Minibinder variants against a SAM domain-containing protein

The target was a SAM domain-containing protein from Euteleostomi.

Target sequence: METKANGSMETKSTVENGQLPDPAHWAVADVVNYFKATGFEEQANAFKDQEIDGKSLLLMTRNDVLTGLSIKLGPALKIYEYHVKPLQTQHLKSNAS

Starting binder sequence: SLSMKERRILMLQELYETYKNEFKEDFSKNVFDSKEDRAFMFKVYTEVLIEILEEIRALKLSN

Computed backbone of the complex, before any changes:
Amino acid sequence: METKANGSMETKSTVENGQLPDPAHWAVADVVNYFKATGFEEQANAFKDQEIDGKSLLLMTRNDVLTGLSIKLGPALKIYEYHVKPLQTQHLKSNAS
Amino acid sequence: SLSMKERRILMLQELYETYKNEFKEDFSKNVFDSKEDRAFMFKVYTEVLIEILEEIRALKLSN
Repeated sequence: METKANGSMETKSTVENGQLPDPAHWAVADVVNYFKATGFEEQANAFKDQEIDGKSLLLMTRNDVLTGLSIKLGPALKIYEYHVKPLQTQHLKSNAS
Repeated sequence: SLSMKERRILMLQELYETYKNEFKEDFSKNVFDSKEDRAFMFKVYTEVLIEILEEIRALKLSN
């Protein structure tokens, strides 16, 4: 019943200490806005070009991020290690049933 | 004509060189936000490079 976080999603300050948003219901625009807000504006366009929505983000492998988005390795590693992997991990913990 | 395995090895060698050059550039320019970020990125960059080399080695040994 408590779904207010997704219904009032913020494109900037959705990340807080020790807690990440759940991208499960993000549209492509929400994914793009997340990466823009976290300092990856140039690379956010790669997610738009590949039409990566939240469900797709939750399914991406490391290699999908490193080689599938046509971005440089440094930014790709940061995107994976600081964002994609933690978002996936937190989603799995929140839905561990 | 090259086999599929030989084409994979060549692709991985090219990827290794590209990633190695990006690694060298980022670290020589110190594009990192902190000492901790630099250390973490060194670890993950080198892990990727080692994984590519290990895949190349495995493919060569399977011939």

All structures here were computed, and every statement about binding is a prediction drawn from them, not a measurement.

Variant 1. D37S+M41T changed helix 2 of the starting binder, the first reference. D37 had formed a salt bridge with target K78 and a hydrogen bond to Y82, while M41 lay against target G74, L77 and K78. Predicted affinity decreased sharply. The binder could not be placed reliably. Shorter side chains probably gave up both charge pairing and nonpolar contact, though the two effects were not separated.

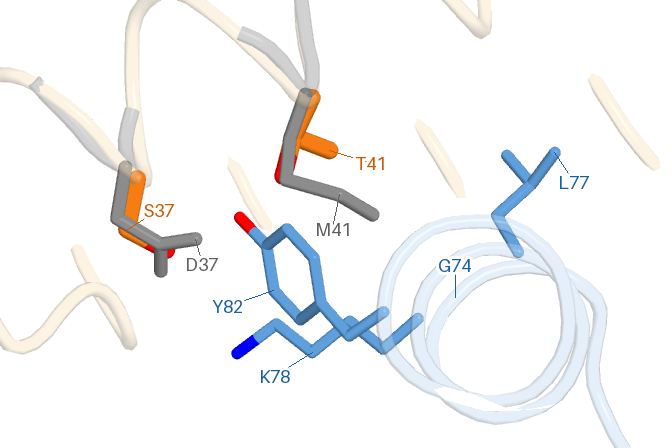
D37S+M41T laid onto the reference pose near target G74, L77, K78 and Y82, with old side chains gray, new ones orange and target residues blue. Each close-up shows one of several predicted models, with close polar atoms joined by dashes; the text counts only contacts that most of the models share.

Variant 2. Y19M+Y45V replaced two binder tyrosines. Y19 in helix 1 had touched target L73 and hydrogen-bonded to the L66 backbone. Y45 in helix 2 had covered target L73, G74 and L77 and bonded to the G74 backbone. The calculation strongly disfavored the pair. No trustworthy complex emerged, plausibly because neither replacement offered a broad ring or a side-chain hydrogen-bond donor.

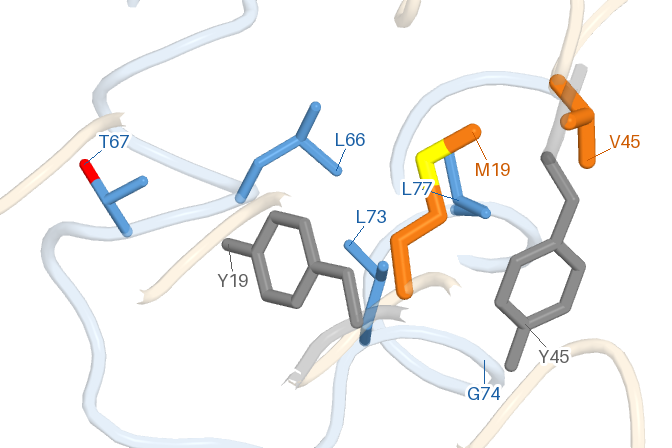
Y19M+Y45V with target L66, T67, L73, G74 and L77.

Variant 3. Y19V+D37A altered one residue in each binder helix: the tyrosine beside target L66 and L73, and the aspartate paired with target K78 and Y82. This variant was predicted to bind far worse. Its binding mode was uncertain, but the small nonpolar replacements could not have made the original polar bonds.

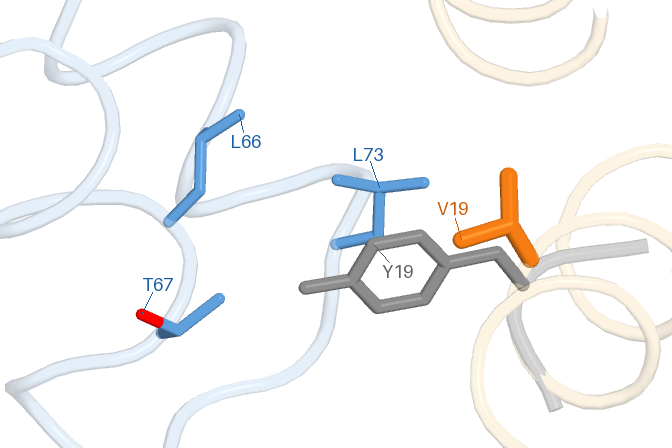
Y19V laid onto the reference pose, with target L66, T67 and L73.

Variant 4. E22Q neutralized a helix 1 glutamate that had rested against target K72 and hydrogen-bonded to the L73 backbone. The mutation was predicted to be harmful, and the model settled on no dependable arrangement. Since glutamine is similar in size and can still hydrogen-bond, the negative charge near K72 may have been what mattered.

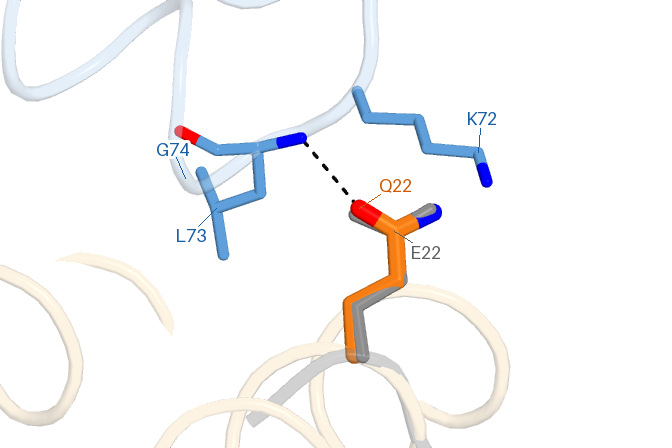
E22Q beside target K72, L73 and G74.

Variant 5. D33E lengthened an acidic residue in the binder's loop that had only grazed target K78. Predicted affinity was essentially unchanged, and the starting design remained the reference. E33 made no lasting contact with the target, suggesting that this position contributed little with either acid.

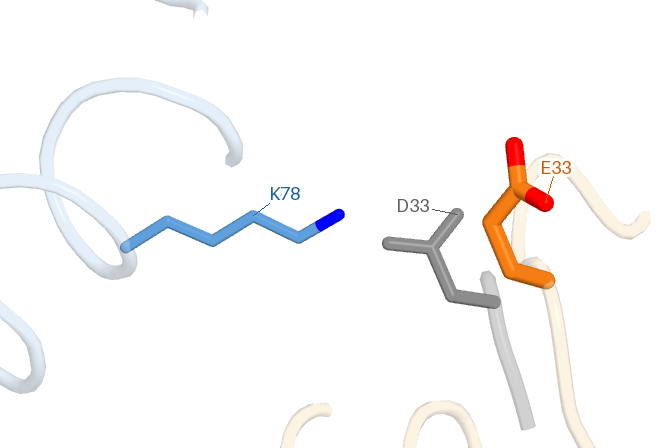
D33E with target K78.

Variant 6. V31Q+V44D made two binder valines polar. V31 in the loop had brushed target K78, and V44 in helix 2 had sat against target L77 and E81. The result was expected to be a weaker binder. Q31 had no stable partner, and D44 kept L77 but lost E81. A carboxylate beside a leucine and another acid was a likely liability, although V31Q may have contributed.

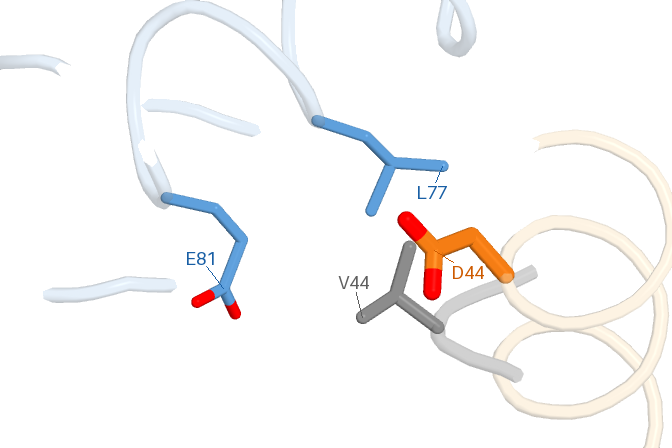
V44D next to target L77 and E81.

Variant 7. V48A trimmed a helix 2 valine that had made only marginal contact with target R62, L66 and L77. Predicted affinity increased, and this variant became the reference. A48 settled against L77, binder M11 reached target T67, and binder L15 and Y19 packed against L66. Some contacts were lost, including the bond from binder Y45 to the target G74 backbone. The smaller side chain may have let helix 1 sit closer to the target.

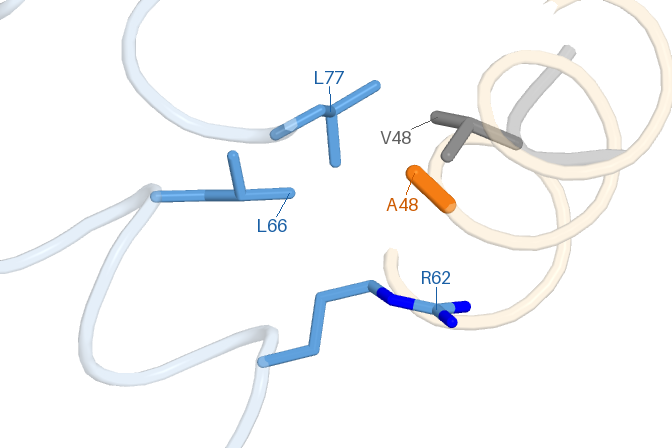
V48A with target R62, L66 and L77.

Variant 8. E22V+V44L changed the binder glutamate that had touched target K72 and L73 and bonded to the L73 backbone, along with the valine facing target L77 and E81. The combination was predicted to be very harmful. It yielded no reliable pose. Valine at 22 lacked both the charge and the hydrogen-bond acceptor, a plausible cause that this pairing did not isolate.

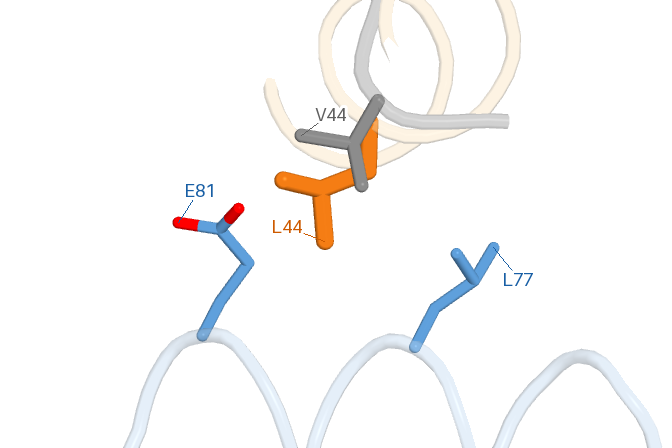
V44L beside target L77 and E81.

Variant 9. I52V+E55S shortened two residues late in helix 2, where I52 had contacted target L66 and E55 had hydrogen-bonded to target N63. The calculation favored this variant, and both mutations joined V48A in the reference. V52 and S55 kept the same partners. Binder A48 gained contact with target L66 and binder E51 with N63, while binder M11 left T67 and L15 left L66. Less bulk perhaps allowed this end of the helix to fit more snugly.

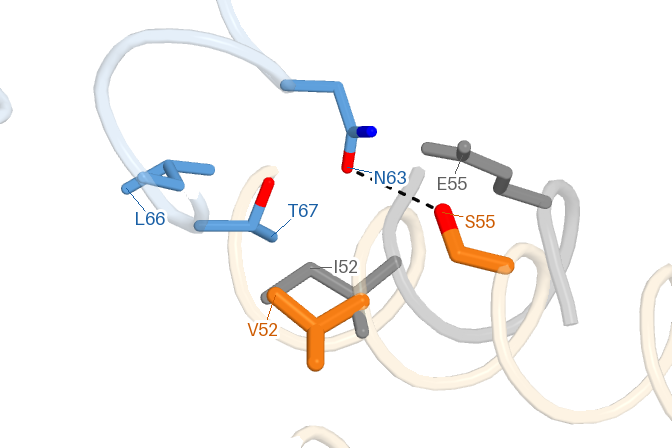
I52V+E55S with target N63, L66 and T67.

Variant 10. Y19R replaced the helix 1 tyrosine, which in this reference had lain against target L66, K72 and L73 and bonded to the backbones of L66 and I71. Predicted affinity decreased steeply. R19 retained only L73. Binder L12 and L15 also lost target T67, and binder E47 lost its salt bridge to R62, despite added packing by binder F40 and M41. A flexible cation was probably a poor substitute for a ring on this largely nonpolar patch next to a lysine.

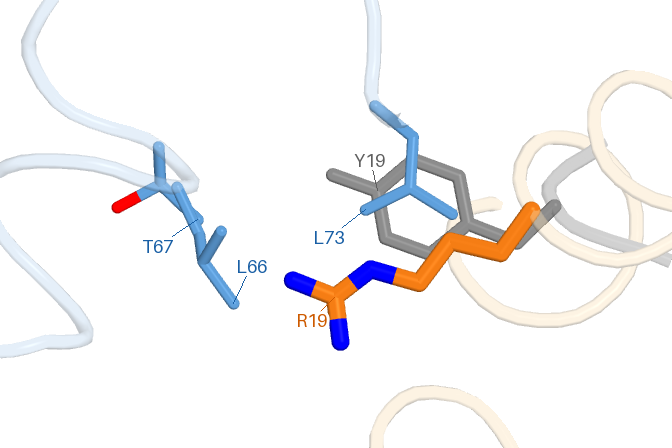
Y19R with target L66, T67 and L73, the old binder laid onto the new pose.

Variant 11. A39E+S55E put two glutamates in helix 2. A39 had made no consistent target contact, and S55 had hydrogen-bonded to target N63. The variant was predicted to bind worse. Neither glutamate engaged the target steadily, and binder Y19 lost its packing on target L66 and its bond to the I71 backbone. Serine may have suited position 55 better, but glutamate had reached N63 in an earlier reference, and an effect of A39E could not be excluded.

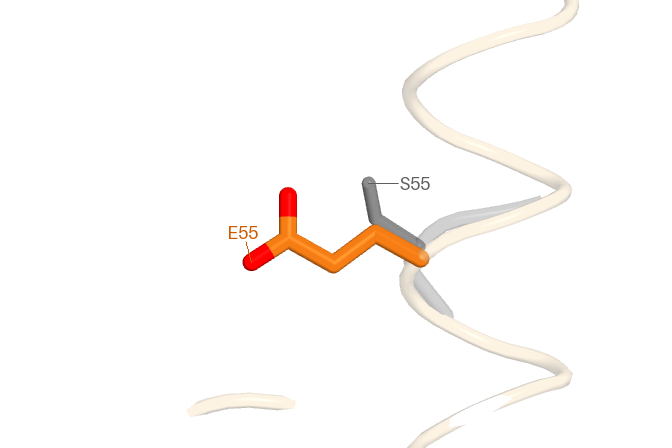
S55E with the old binder laid onto the new pose and no target residue near enough to be drawn.

Variant 12. Y19W+V44L enlarged two binder side chains. Y19 had touched target L66, K72 and L73 and bonded to the L66 and I71 backbones, while V44 had met target L77 and E81. This was expected to be a stronger binder, and it became the reference. W19 covered L66, T67 and L73 without the backbone bonds, and L44 kept the valine's partners. Binder D37 regained its salt bridge to target K78, while the one from binder E47 to R62 disappeared. Added nonpolar surface may have outweighed the lost bonds, though neither mutation could be credited alone.

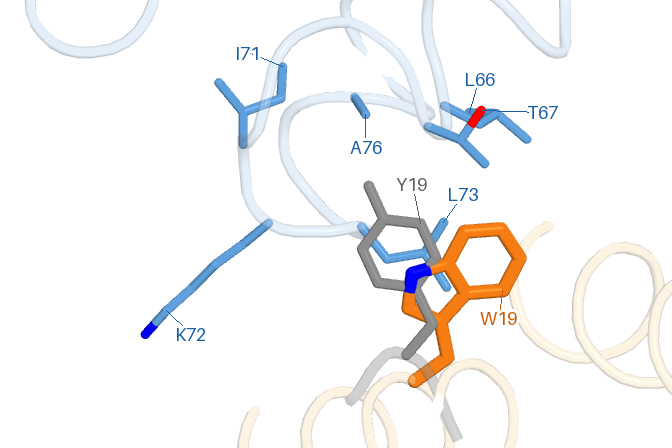
Y19W among target L66, T67, I71, K72, L73 and A76.

Variant 13. M41K+A48E introduced charges into helix 2, where M41 had lain across target G74, L77 and K78 and A48 had touched target L73. The pair was heavily disfavored by the calculation. No credible placement was found. Both charges would presumably have faced nonpolar surface, with the lysine also close to the positive K78.

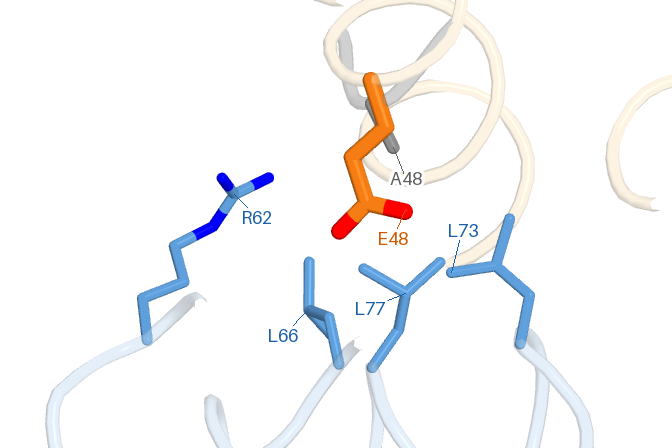
A48E laid onto the reference pose, with target R62, L66, L73 and L77.

Variant 14. F40L+M41R changed neighbors in helix 2. F40 had leaned on target E81 and Y82, and M41 on target G74, L77 and K78. Predicted affinity decreased. L40 kept only Y82, and R41 kept only K78, bringing like charges together. Binder D37 lost its salt bridge and Y45 its backbone bond. Repulsion and reduced packing were both likely contributors.

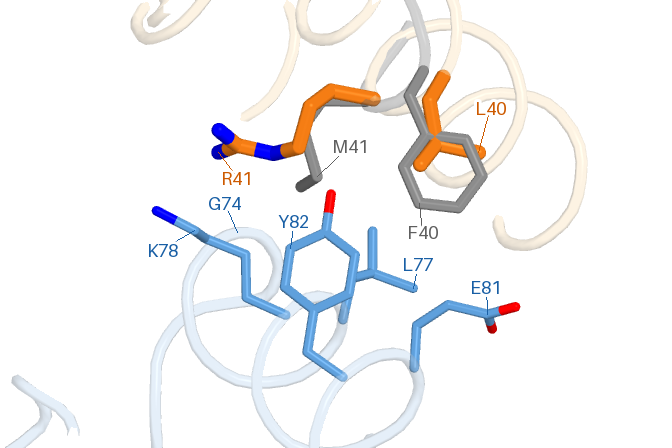
F40L+M41R with target G74, L77, K78, E81 and Y82.

Variant 15. W19Y+D37E restored tyrosine where the binder's tryptophan had covered target L66, T67 and L73, and lengthened the acid paired with target K78. Together they were predicted to be harmless but no help, so the reference stood. Y19 touched L66 and L73 and again bonded to the L66 and I71 backbones, while E37 preserved the salt bridge. Either aromatic residue seemed workable at 19, with tyrosine's hydrogen bonds perhaps offsetting its smaller ring.

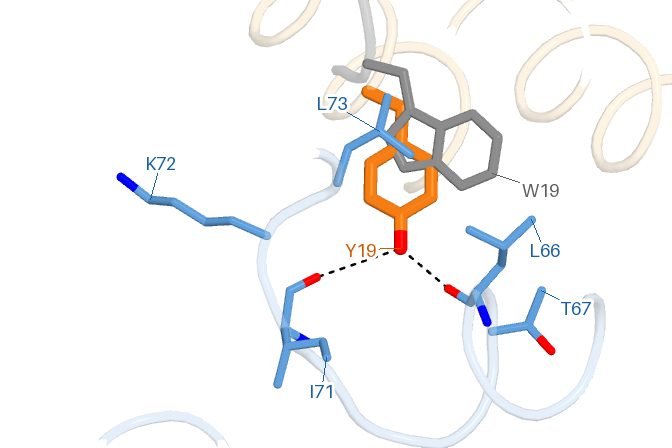
W19Y among target L66, T67, I71, K72 and L73.

Variant 16. F40I+Y45H replaced two aromatic residues in helix 2. F40 had contacted target E81 and Y82, and Y45 had spanned target L73, G74 and L77 with a bond to the G74 backbone. The calculation disfavored the change. I40 only skimmed Y82, while H45 held both leucines but lost G74 entirely. The smaller side chains apparently lacked the reach of the originals.

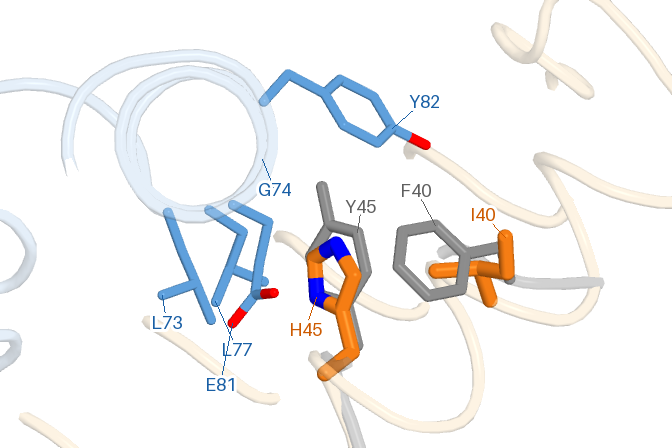
F40I+Y45H with target L73, G74, L77, E81 and Y82.

Variant 17. D37E+L44V extended the binder acid that had paired with target K78 and shortened the leucine lying against target L77 and E81. The variant was predicted to bind about as well as the reference and was not carried forward. E37 hydrogen-bonded to target Y82 in place of the salt bridge, and V44 kept both partners. These positions appeared to tolerate modest size changes that preserved their chemistry.

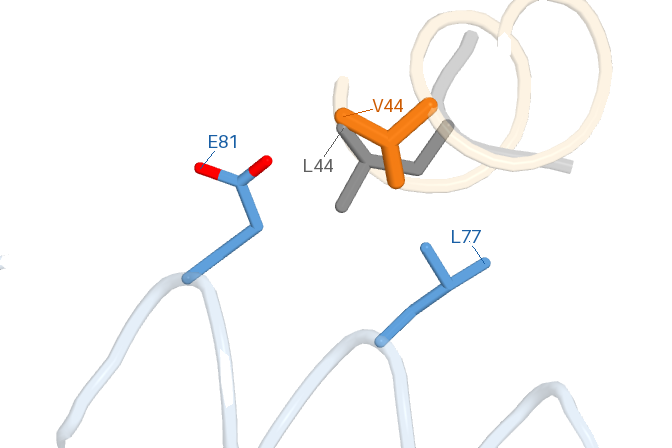
L44V beside target L77 and E81.

Variant 18. E22Q+M41Y changed the binder glutamate that had met target K72 and the L73 backbone, and the methionine over target G74, L77 and K78. A much weaker binder was predicted. Q22 preserved the glutamate's contacts, but Y41 touched only K78, and binder D37 lost its salt bridge. The rigid ring may have fitted poorly where methionine could bend, although E22Q alone had already been predicted to be harmful in the starting design.

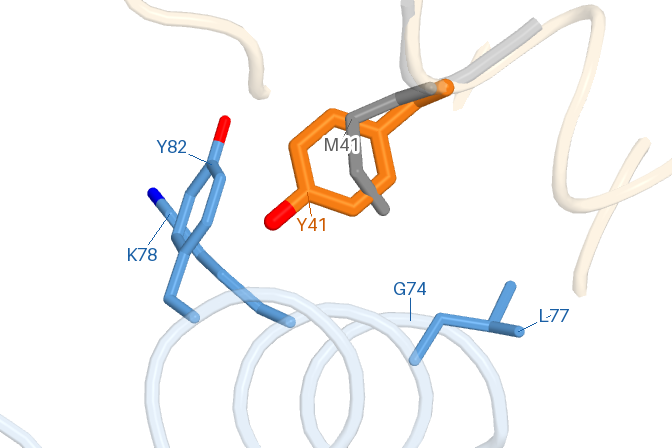
M41Y with target G74, L77, K78 and Y82.

The best design overall was variant 12, carrying Y19W+V44L+V48A+I52V+E55S. It was predicted to bind far better than the starting design, and its interface was modeled with confidence.

Final binder sequence: SLSMKERRILMLQELYETWKNEFKEDFSKNVFDSKEDRAFMFKLYTEALIEVLESIRALKLSN

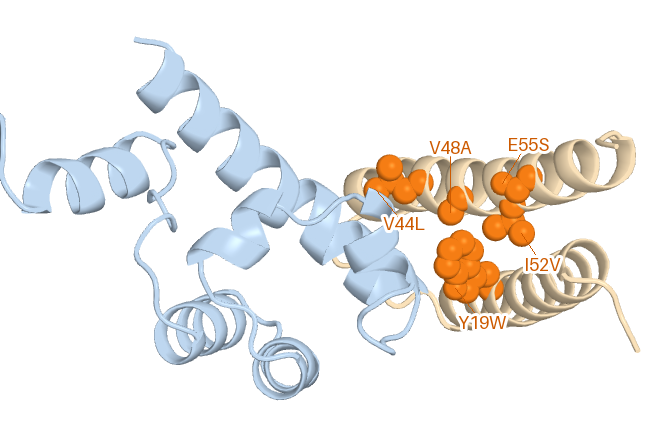
The whole final complex, with the target pale blue, the binder pale orange and side chains that differ from the start as orange spheres.

Taken together, the predictions favored a binder that covered the target's L66, L73, G74 and L77 with aromatic and nonpolar side chains. On the binder, that meant tryptophan or tyrosine at 19, flexible methionine at 41, leucine or valine at 44 and tyrosine at 45, with phenylalanine at 40 reaching target E81 and Y82. Smaller residues were preferred farther along helix 2: alanine at 48, and valine at 52 together with serine at 55.

Around this core, the favored designs placed acids near the target's basic residues: binder E22 by K72 and the L73 backbone, aspartate or glutamate at 37 by K78, and E51, which was never varied, by R62. The calculation disfavored variants that put charge at binder positions 19, 41, 44 or 48, removed the acid at 22 or 37, shrank the aromatic residues at 40 and 45, or placed tyrosine at 41. Most of these preferences came from paired mutations, so the clearest single-position evidence was for keeping E22, choosing A48 over valine and avoiding arginine at 19.